Changing a minibinder against a HEPN domain-containing protein

The starting design is an 85-residue helical minibinder that lays its third helix across the helices of its target, a HEPN domain-containing protein from Bacteroidota. All structures and outcomes here come from computation, and no affinity has been measured.

Target sequence: MKNMSVAIDELHQKAMKLAEEAYDSKQAGKPESAQAAYLSAFEYEKAAAMLLINEYDHEPSRSVLFRSAACLLLNLPFPTLLHLREAERMVAHGLSGNPRQKLPMNCGRPGQN

Starting design: MTLEEYKERMRRYVQEKNAEGLEELAESAVENLDDIGALRYLVGRLFMFLAFIMDLEFYRQVEKVAEKFEKAVEKKARRKRRAAA

Predicted complex (target, then binder):
Amino acid sequence: MKNMSVAIDELHQKAMKLAEEAYDSKQAGKPESAQAAYLSAFEYEKAAAMLLINEYDHEPSRSVLFRSAACLLLNLPFPTLLHLREAERMVAHGLSGNPRQKLPMNCGRPGQN
Amino acid sequence: MTLEEYKERMRRYVQEKNAEGLEELAESAVENLDDIGALRYLVGRLFMFLAFIMDLEFYRQVEKVAEKFEKAVEKKARRKRRAAA
């Protein structure tokens, strides 16, 4: 059995790879492909974050994982109300812990558009 | 070096927590790529990676590199617009 840190890292790395693919698809003018990749990335990052849901002192990993999960949904080309509510839920989970430093929520910089 | 090679090295340096490599890569990109759109794309890619960085020291290092990279790209873009006017 892999320990929890290894499982979290594997899920996080998968999410990061899919987010990279989503960003590339979005920049290539393929928003439907970007939508699918961002949603898949979100599911992996949420899974990693949820392993730490009750590990309040496992920082900064806990805070980063919930923040990045929210960011993935905020980058969707076609967000629904349910996606936005889920992003708010991820933010709330992250804020329930003991973050050592407030991290910015600046998904999608630069290109404020 | 091609845009795809810059992308691949950027990913590797992020995985390796190599902020010095990222800074050198950004400087090389500004110097060698004339396509401002490609440069802005690389800047956006680096800022995207920030959301996933778990090490606070590395995060701060990359944040500085990304900001410097963005400023250099926009400075180059302004120079190119003036030269075309």
């Amino acid at each position: 059995m892999k320990n929890m840190s290894v499982a979290i890292d594997e899920l996080h790395q998968k999410a990061m790879k899919l987010a990279e693919e989503a960003y590339d698809s979005k920049q290539a003018g393929k928003p439907e492909s970007a939508q699918a990749a961002y949603l898949s990335a979100f599911e992996y990052e949420k899974a990693a974050a949820m392993l730490l849901i009750n590990e309040y002192d496992h920082e900064p990993s806990r805070s980063v994982l919930f923040r990045s999960a929210a960011c993935l949904l905020l980058n969707l080309p076609f967000p629904t109300l349910l996606h936005l509510r889920e992003a708010e839920r991820m933010v709330a989970h992250g804020l329930s812990g003991n973050p050592r430093q407030k991290l910015p929520m600046n998904c999608g910089r630069p290109g404020q558009n | 070096m091609t845009l795809e090679e810059y992308k691949e090295r950027m990913r590797r340096y992020v995985q390796e927590k190599n902020a010095e490599g990222l800074e050198e890569l950004a400087e090389s990109a500004v110097e060698n790529l004339d396509d401002i759109g490609a440069l802005r794309y690389l800047v956006g890619r680096l800022f995207m990676f920030l959301a996933f960085i778990m090490d606070l020291e590395f995060y701060r290092q990359v944040e500085k590199v990304a900001e410097k990279f963005e400023k250099a790209v926009e400075k180059k873009a302004r120079r190119k617009r003036r030269a075309a006017a």

In the middle of the interface, binder M48, F49 and F52 cover a patch around target M16 and A19. To one side, binder K7, R11 and R45 form salt bridges with target E20 or D24, and binder Y41 lies against target Y23. To the other, the binder's loop residue M54 rests on target H12, S61, V64 and L65. Helices 3 and 4 also reach the target loop containing P104, R109 and P110.

Each new design is made from, and compared with, the best so far, called the template. Changes always name binder residues.

Q: What does R40W/I53W do to the starting design?

A: The pair is predicted to be very harmful, so the template stays. R40 in helix 3 only grazes target Y23, and I53 in the following loop only grazes target V64. With two tryptophans, no reliable bound pose emerges. Such slight contacts do not explain the loss, and either large ring could be responsible.

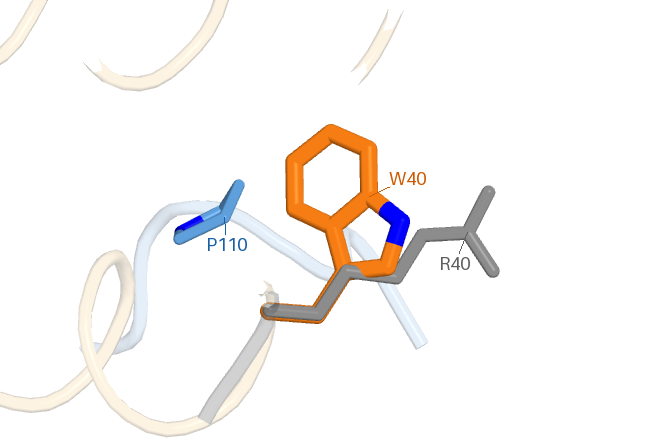
R40W near target P110, with the variant laid onto the earlier pose; in close-ups the old side chain is gray, the new one orange and target residues blue. In every panel, a dashed line is a polar contact in that particular model; a bond that most other predictions lack is treated as absent in the text.

Q: How does A51N, in helix 3, fare?

A: It is predicted to be helpful and enters the template. A51 only brushes target V64, R67 and S68, whereas N51 makes a backbone hydrogen bond to R67. A small polar residue plausibly suits this spot beside an arginine and a serine.

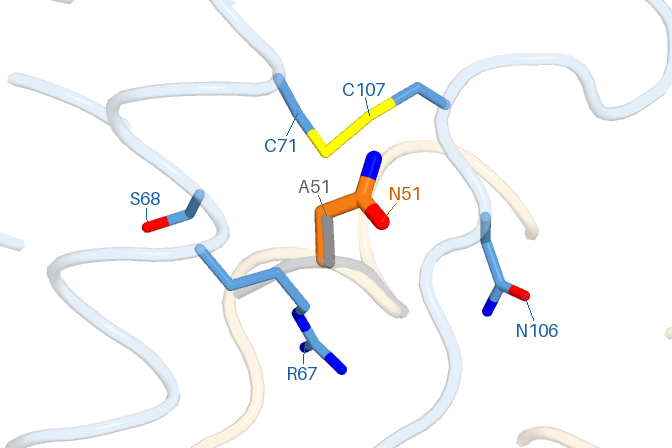
A51N with target R67, S68 and C71.

Q: What follows from E8R in helix 1?

A: Reversing this charge is predicted to be harmless, but brings no gain and is not kept. Neither glutamate nor arginine holds a steady contact with the target, which probably explains the indifference.

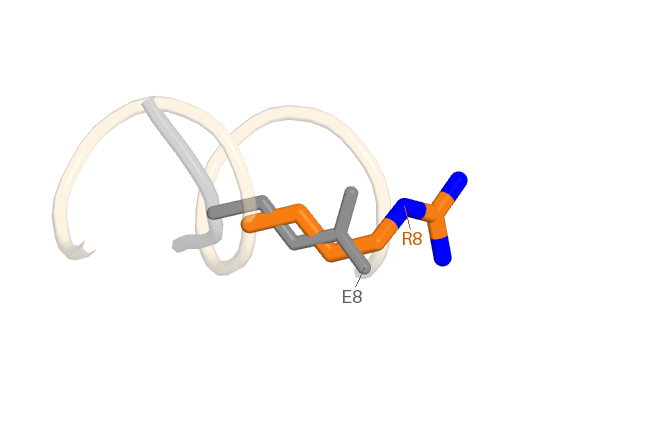
E8R, with no target residue close enough to be drawn.

Q: What happens with M48F/L50F, both in helix 3?

A: Together they are predicted to be harmful, and both are dropped. M48 packs against target A19 and E20, while F48 lies against A19, Y23 and Y38. F50 loses the leucine's faint contact with target R67 and N106.

Binder R45 gains a backbone hydrogen bond to target Y23, but binder Y41 loses its own. Binder F49 and F52 also leave target M16 and E45, respectively. A rigid ring at 48 may shift the helix, although the two changes cannot be separated.

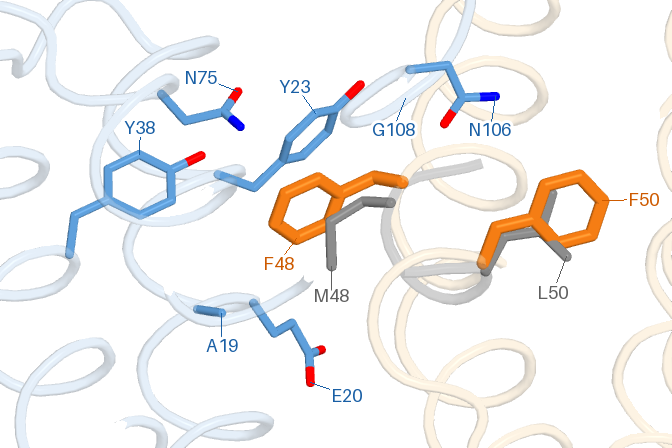
M48F/L50F with target A19, E20, Y23, Y38 and N106.

Q: What is the effect of I53M in the loop?

A: The swap is predicted to be harmless, with no advantage, and the template keeps I53. Both hydrophobic side chains merely skim target V64, so the interface hardly changes.

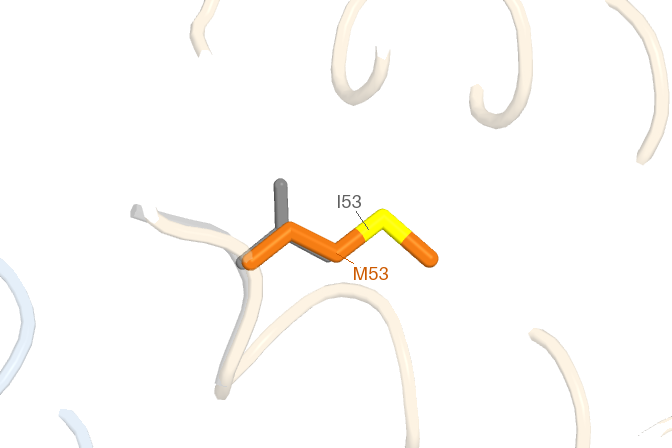
I53M, with no target residue near enough to be shown.

Q: How does M54R/V65I compare with the template?

A: This combination is predicted to be helpful, and both changes are carried forward. In the loop, M54 packs against target H12, S61, V64 and L65. R54 still lies along H12 and V64, while adding a salt bridge to D9 and a hydrogen bond to S61. Binder R45 also gains a backbone hydrogen bond to target Y23.

Arginine seems to suit the site because its stem can pack while its charged tip reaches polar partners. Position 65, in helix 4, has no steady contact before or after, so R54 is the likelier contributor, though it is not tested alone.

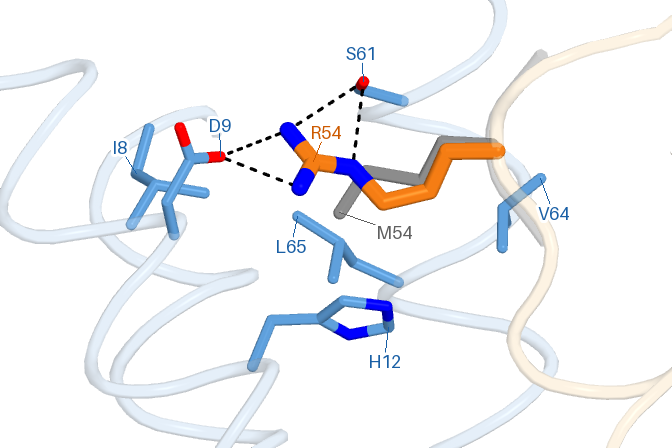
M54R with target D9, H12, S61, V64 and L65.

Q: What about M48W on its own?

A: It is predicted to be severely harmful, and M48 stays. The methionine's packing on target A19 and E20 gives way to a complex with no dependable pose. The space over A19 probably accepts a slim, flexible chain more readily than a broad ring, as the F48 design also suggests.

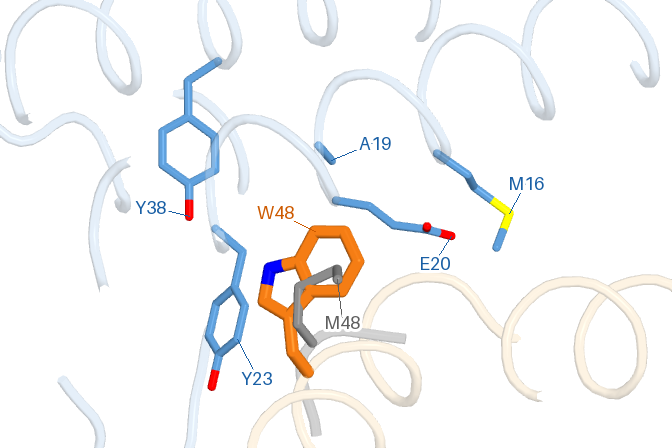
M48W with target M16, A19, E20, Y23 and Y38.

Q: In helix 4, what does E70K do?

A: The change is predicted to be harmless, and without a gain it is set aside. The salt bridge from E70 to target R109 disappears, and K70 packs against target P110 instead. Binder N51 gains a hydrogen bond to the backbone of target G108, while binder R45 loses its backbone bond to target Y23. Either these shifts balance or the salt bridge contributes little.

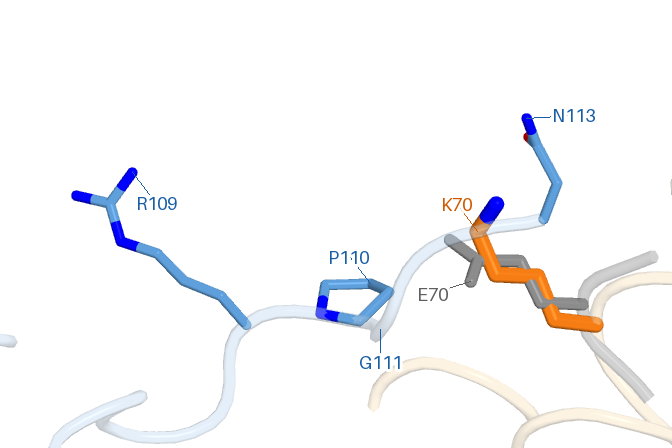
E70K with target R109 and P110.

Q: How does F52Y, at the end of helix 3, turn out?

A: One added hydroxyl is predicted to be very harmful, so the template is unchanged. F52 sits among target H12, A15, M16, A19, E45, S68 and L72, with a backbone hydrogen bond to H12. With Y52, no convincing pose is found. The pocket may be too snug for the hydroxyl, or may bury it without a suitable partner.

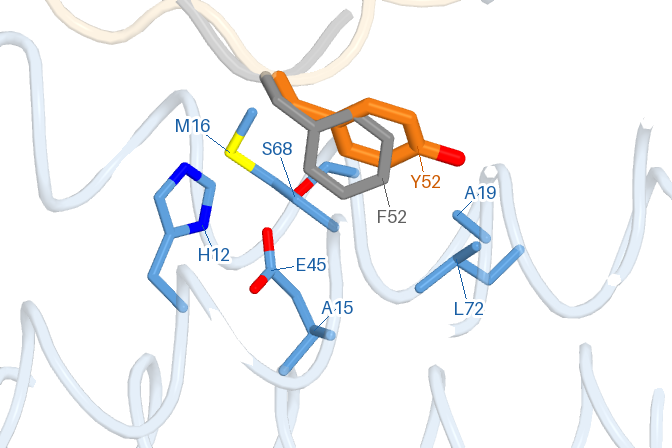
F52Y with target H12, A15, M16, A19, E45, S68 and L72.

Q: What comes of F52L/I53Q?

A: The pair is predicted to be harmful and is not adopted. L52 keeps the backbone bond to target H12, but its packing shrinks to M16 and L72. Q53, like isoleucine, only grazes target V64. New hydrogen bonds from binder N51 to target S68 and G108, and packing of binder L56 on target V64, do not make up the difference. Leucine probably underfills the pocket, though Q53 may share the blame.

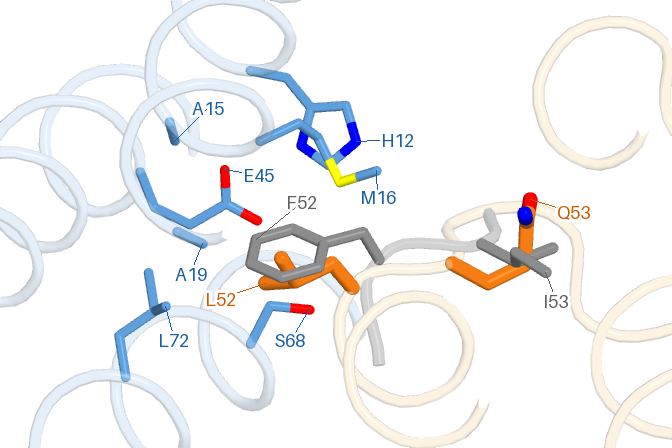
F52L/I53Q with target H12, A15, M16, A19, E45, S68 and L72.

Q: Where does R11A/R54V leave the design?

A: These changes are predicted to be harmful, and both arginines remain. In helix 1, A11 cannot form R11's salt bridge to target E20. V54 packs against target S61 and V64, but gives up the D9 salt bridge, the S61 hydrogen bond and the contact with H12. Binder Y41 and R45 also lose packing on target D24 and E20, respectively. Lost charge pairing is a reasonable explanation, but the cost cannot be divided between the sites.

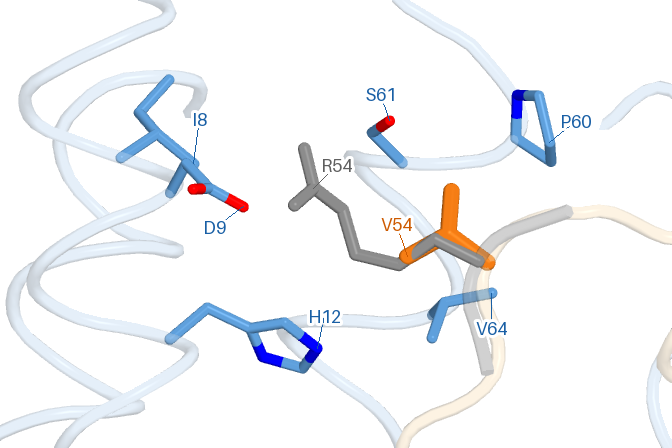
R54V with target D9, H12, S61 and V64.

Q: What is the result of Y41N/R45M in helix 3?

A: The two are predicted to be very helpful, and both join the template. Y41 packs against target Y23, D24 and Q27 and hydrogen-bonds to D24. N41 gives that up, keeping the backbone bond to Y23 and adding a hydrogen bond to the same residue. M45 loses the arginine's salt bridges to target E20 and D24 but retains its packing on E20 and Y23 and its backbone bond to Y23. Binder F49 comes off target M16.

The lost contacts make this gain hard to explain. Perhaps compact asparagine and uncharged methionine fit better around target Y23, while binder K7 and R11 still pair with the acids. Neither change can be credited alone.

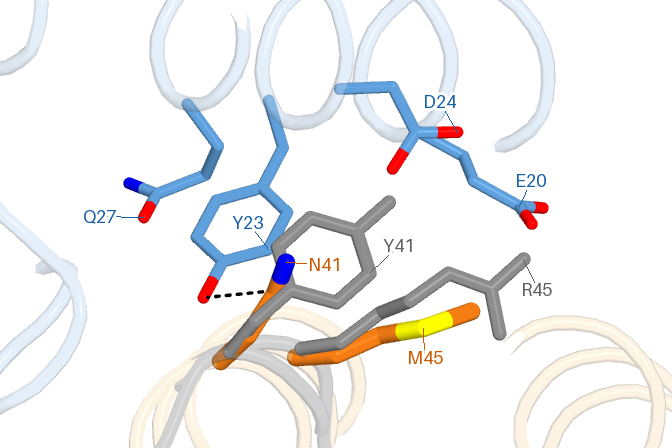
Y41N/R45M with target E20, Y23, D24 and Q27.

Q: How does the template respond to R54N/L56V?

A: The pair is predicted to be strongly harmful and is discarded. N54 keeps only the packing on target V64, losing D9, H12 and S61. In helix 4, V56 leaves target P60 and just brushes Q101. Binder N41 loses a hydrogen bond to target Y23, and binder F52 loses contact with target S68. Binder V14 and Q15 newly meet target M16 and Q13, respectively, suggesting that the binder shifts when both side chains are shortened.

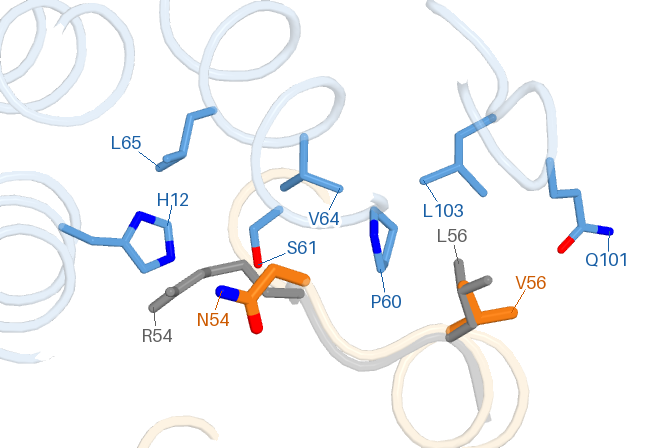
R54N/L56V with target H12, P60, S61, V64 and Q101.

Q: What does F52Q do?

A: Glutamine here is predicted to be highly harmful, and F52 is retained. The ring's extensive packing around target M16, A19 and L72 is gone, and no trustworthy pose replaces it. As with tyrosine, a polar group seems poorly suited to this pocket.

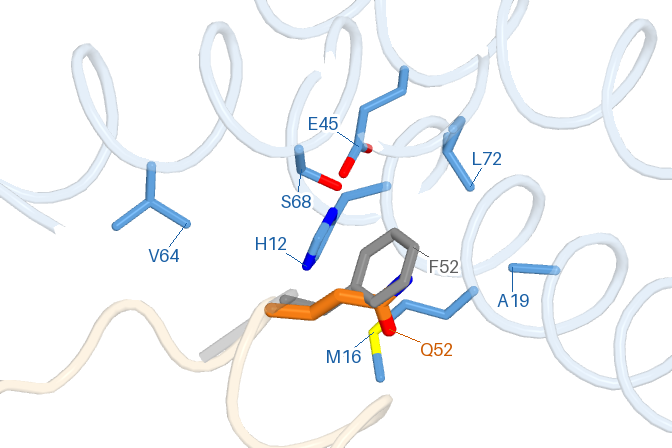
F52Q with target H12, M16, A19, E45, S68 and L72.

Q: And F52Y/R54E?

A: This design's changes are predicted to be very harmful, and neither is kept. The template has F52 in its pocket and R54 paired with target D9, whereas the variant has no reliable pose. Glutamate might repel D9, but F52Y alone already had this effect in an earlier template, so little can be concluded about E54.

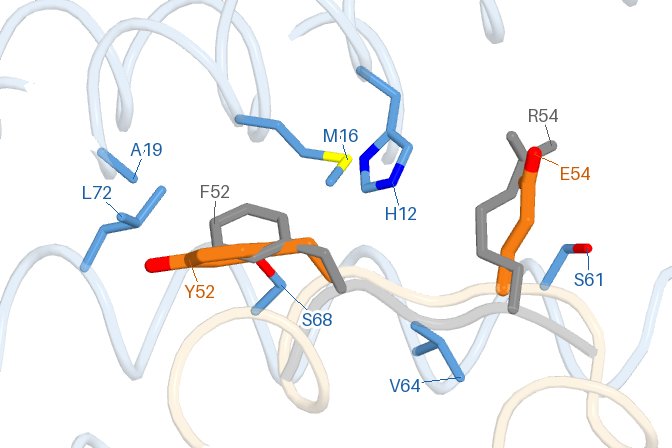
F52Y/R54E with target H12, M16, A19, S61, V64 and S68.

Q: What happens with F47Q/M48N in helix 3?

A: Jointly they are predicted to be severely harmful, leaving the template as it is. F47 packs against target R109, while Q47 finds no steady partner. N48 only skims target A19 and E20, where methionine packed. Binder N41 also loses a hydrogen bond to target Y23. Smaller, polar amides probably cover these surfaces poorly, though their separate effects are unknown.

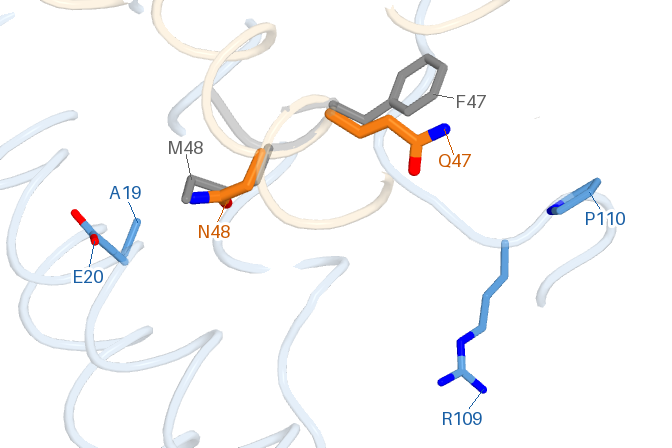
F47Q/M48N with target A19, E20, R109 and P110.

The best design overall carries Y41N/R45M/A51N/M54R/V65I. It is predicted to be a large improvement on the start, and its interface is modelled with confidence.

Final design: MTLEEYKERMRRYVQEKNAEGLEELAESAVENLDDIGALRNLVGMLFMFLNFIRDLEFYRQVEKIAEKFEKAVEKKARRKRRAAA

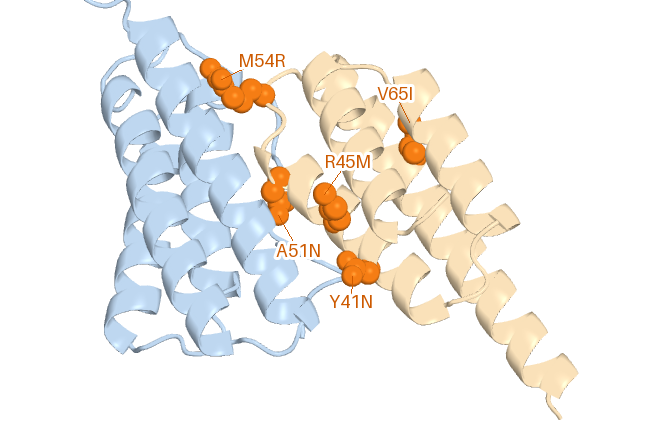
The whole final complex, with the target pale blue, the binder pale orange and side chains that differ from the start as orange spheres.

For this target, the predictions favor phenylalanine at binder position 52, filling the pocket around target M16, A19 and L72, and a flexible methionine at 48, over target A19 and E20. They favor asparagine at 51 beside target R67, and the pairing of N41 with M45 around target Y23. At 54 they prefer arginine, long enough to pack on target H12 and V64 and reach D9. Binder R11, F47 and L56, facing target E20, R109 and P60 respectively, seem worth keeping, though each is changed only alongside another residue.

The predictions argue against polar or smaller side chains at 52, bulky rings or a short amide at 48, short side chains at 54, and tryptophans at 40 and 53 together. They tolerate charge reversal at 8 or 70 and methionine at 53, without rewarding any of them.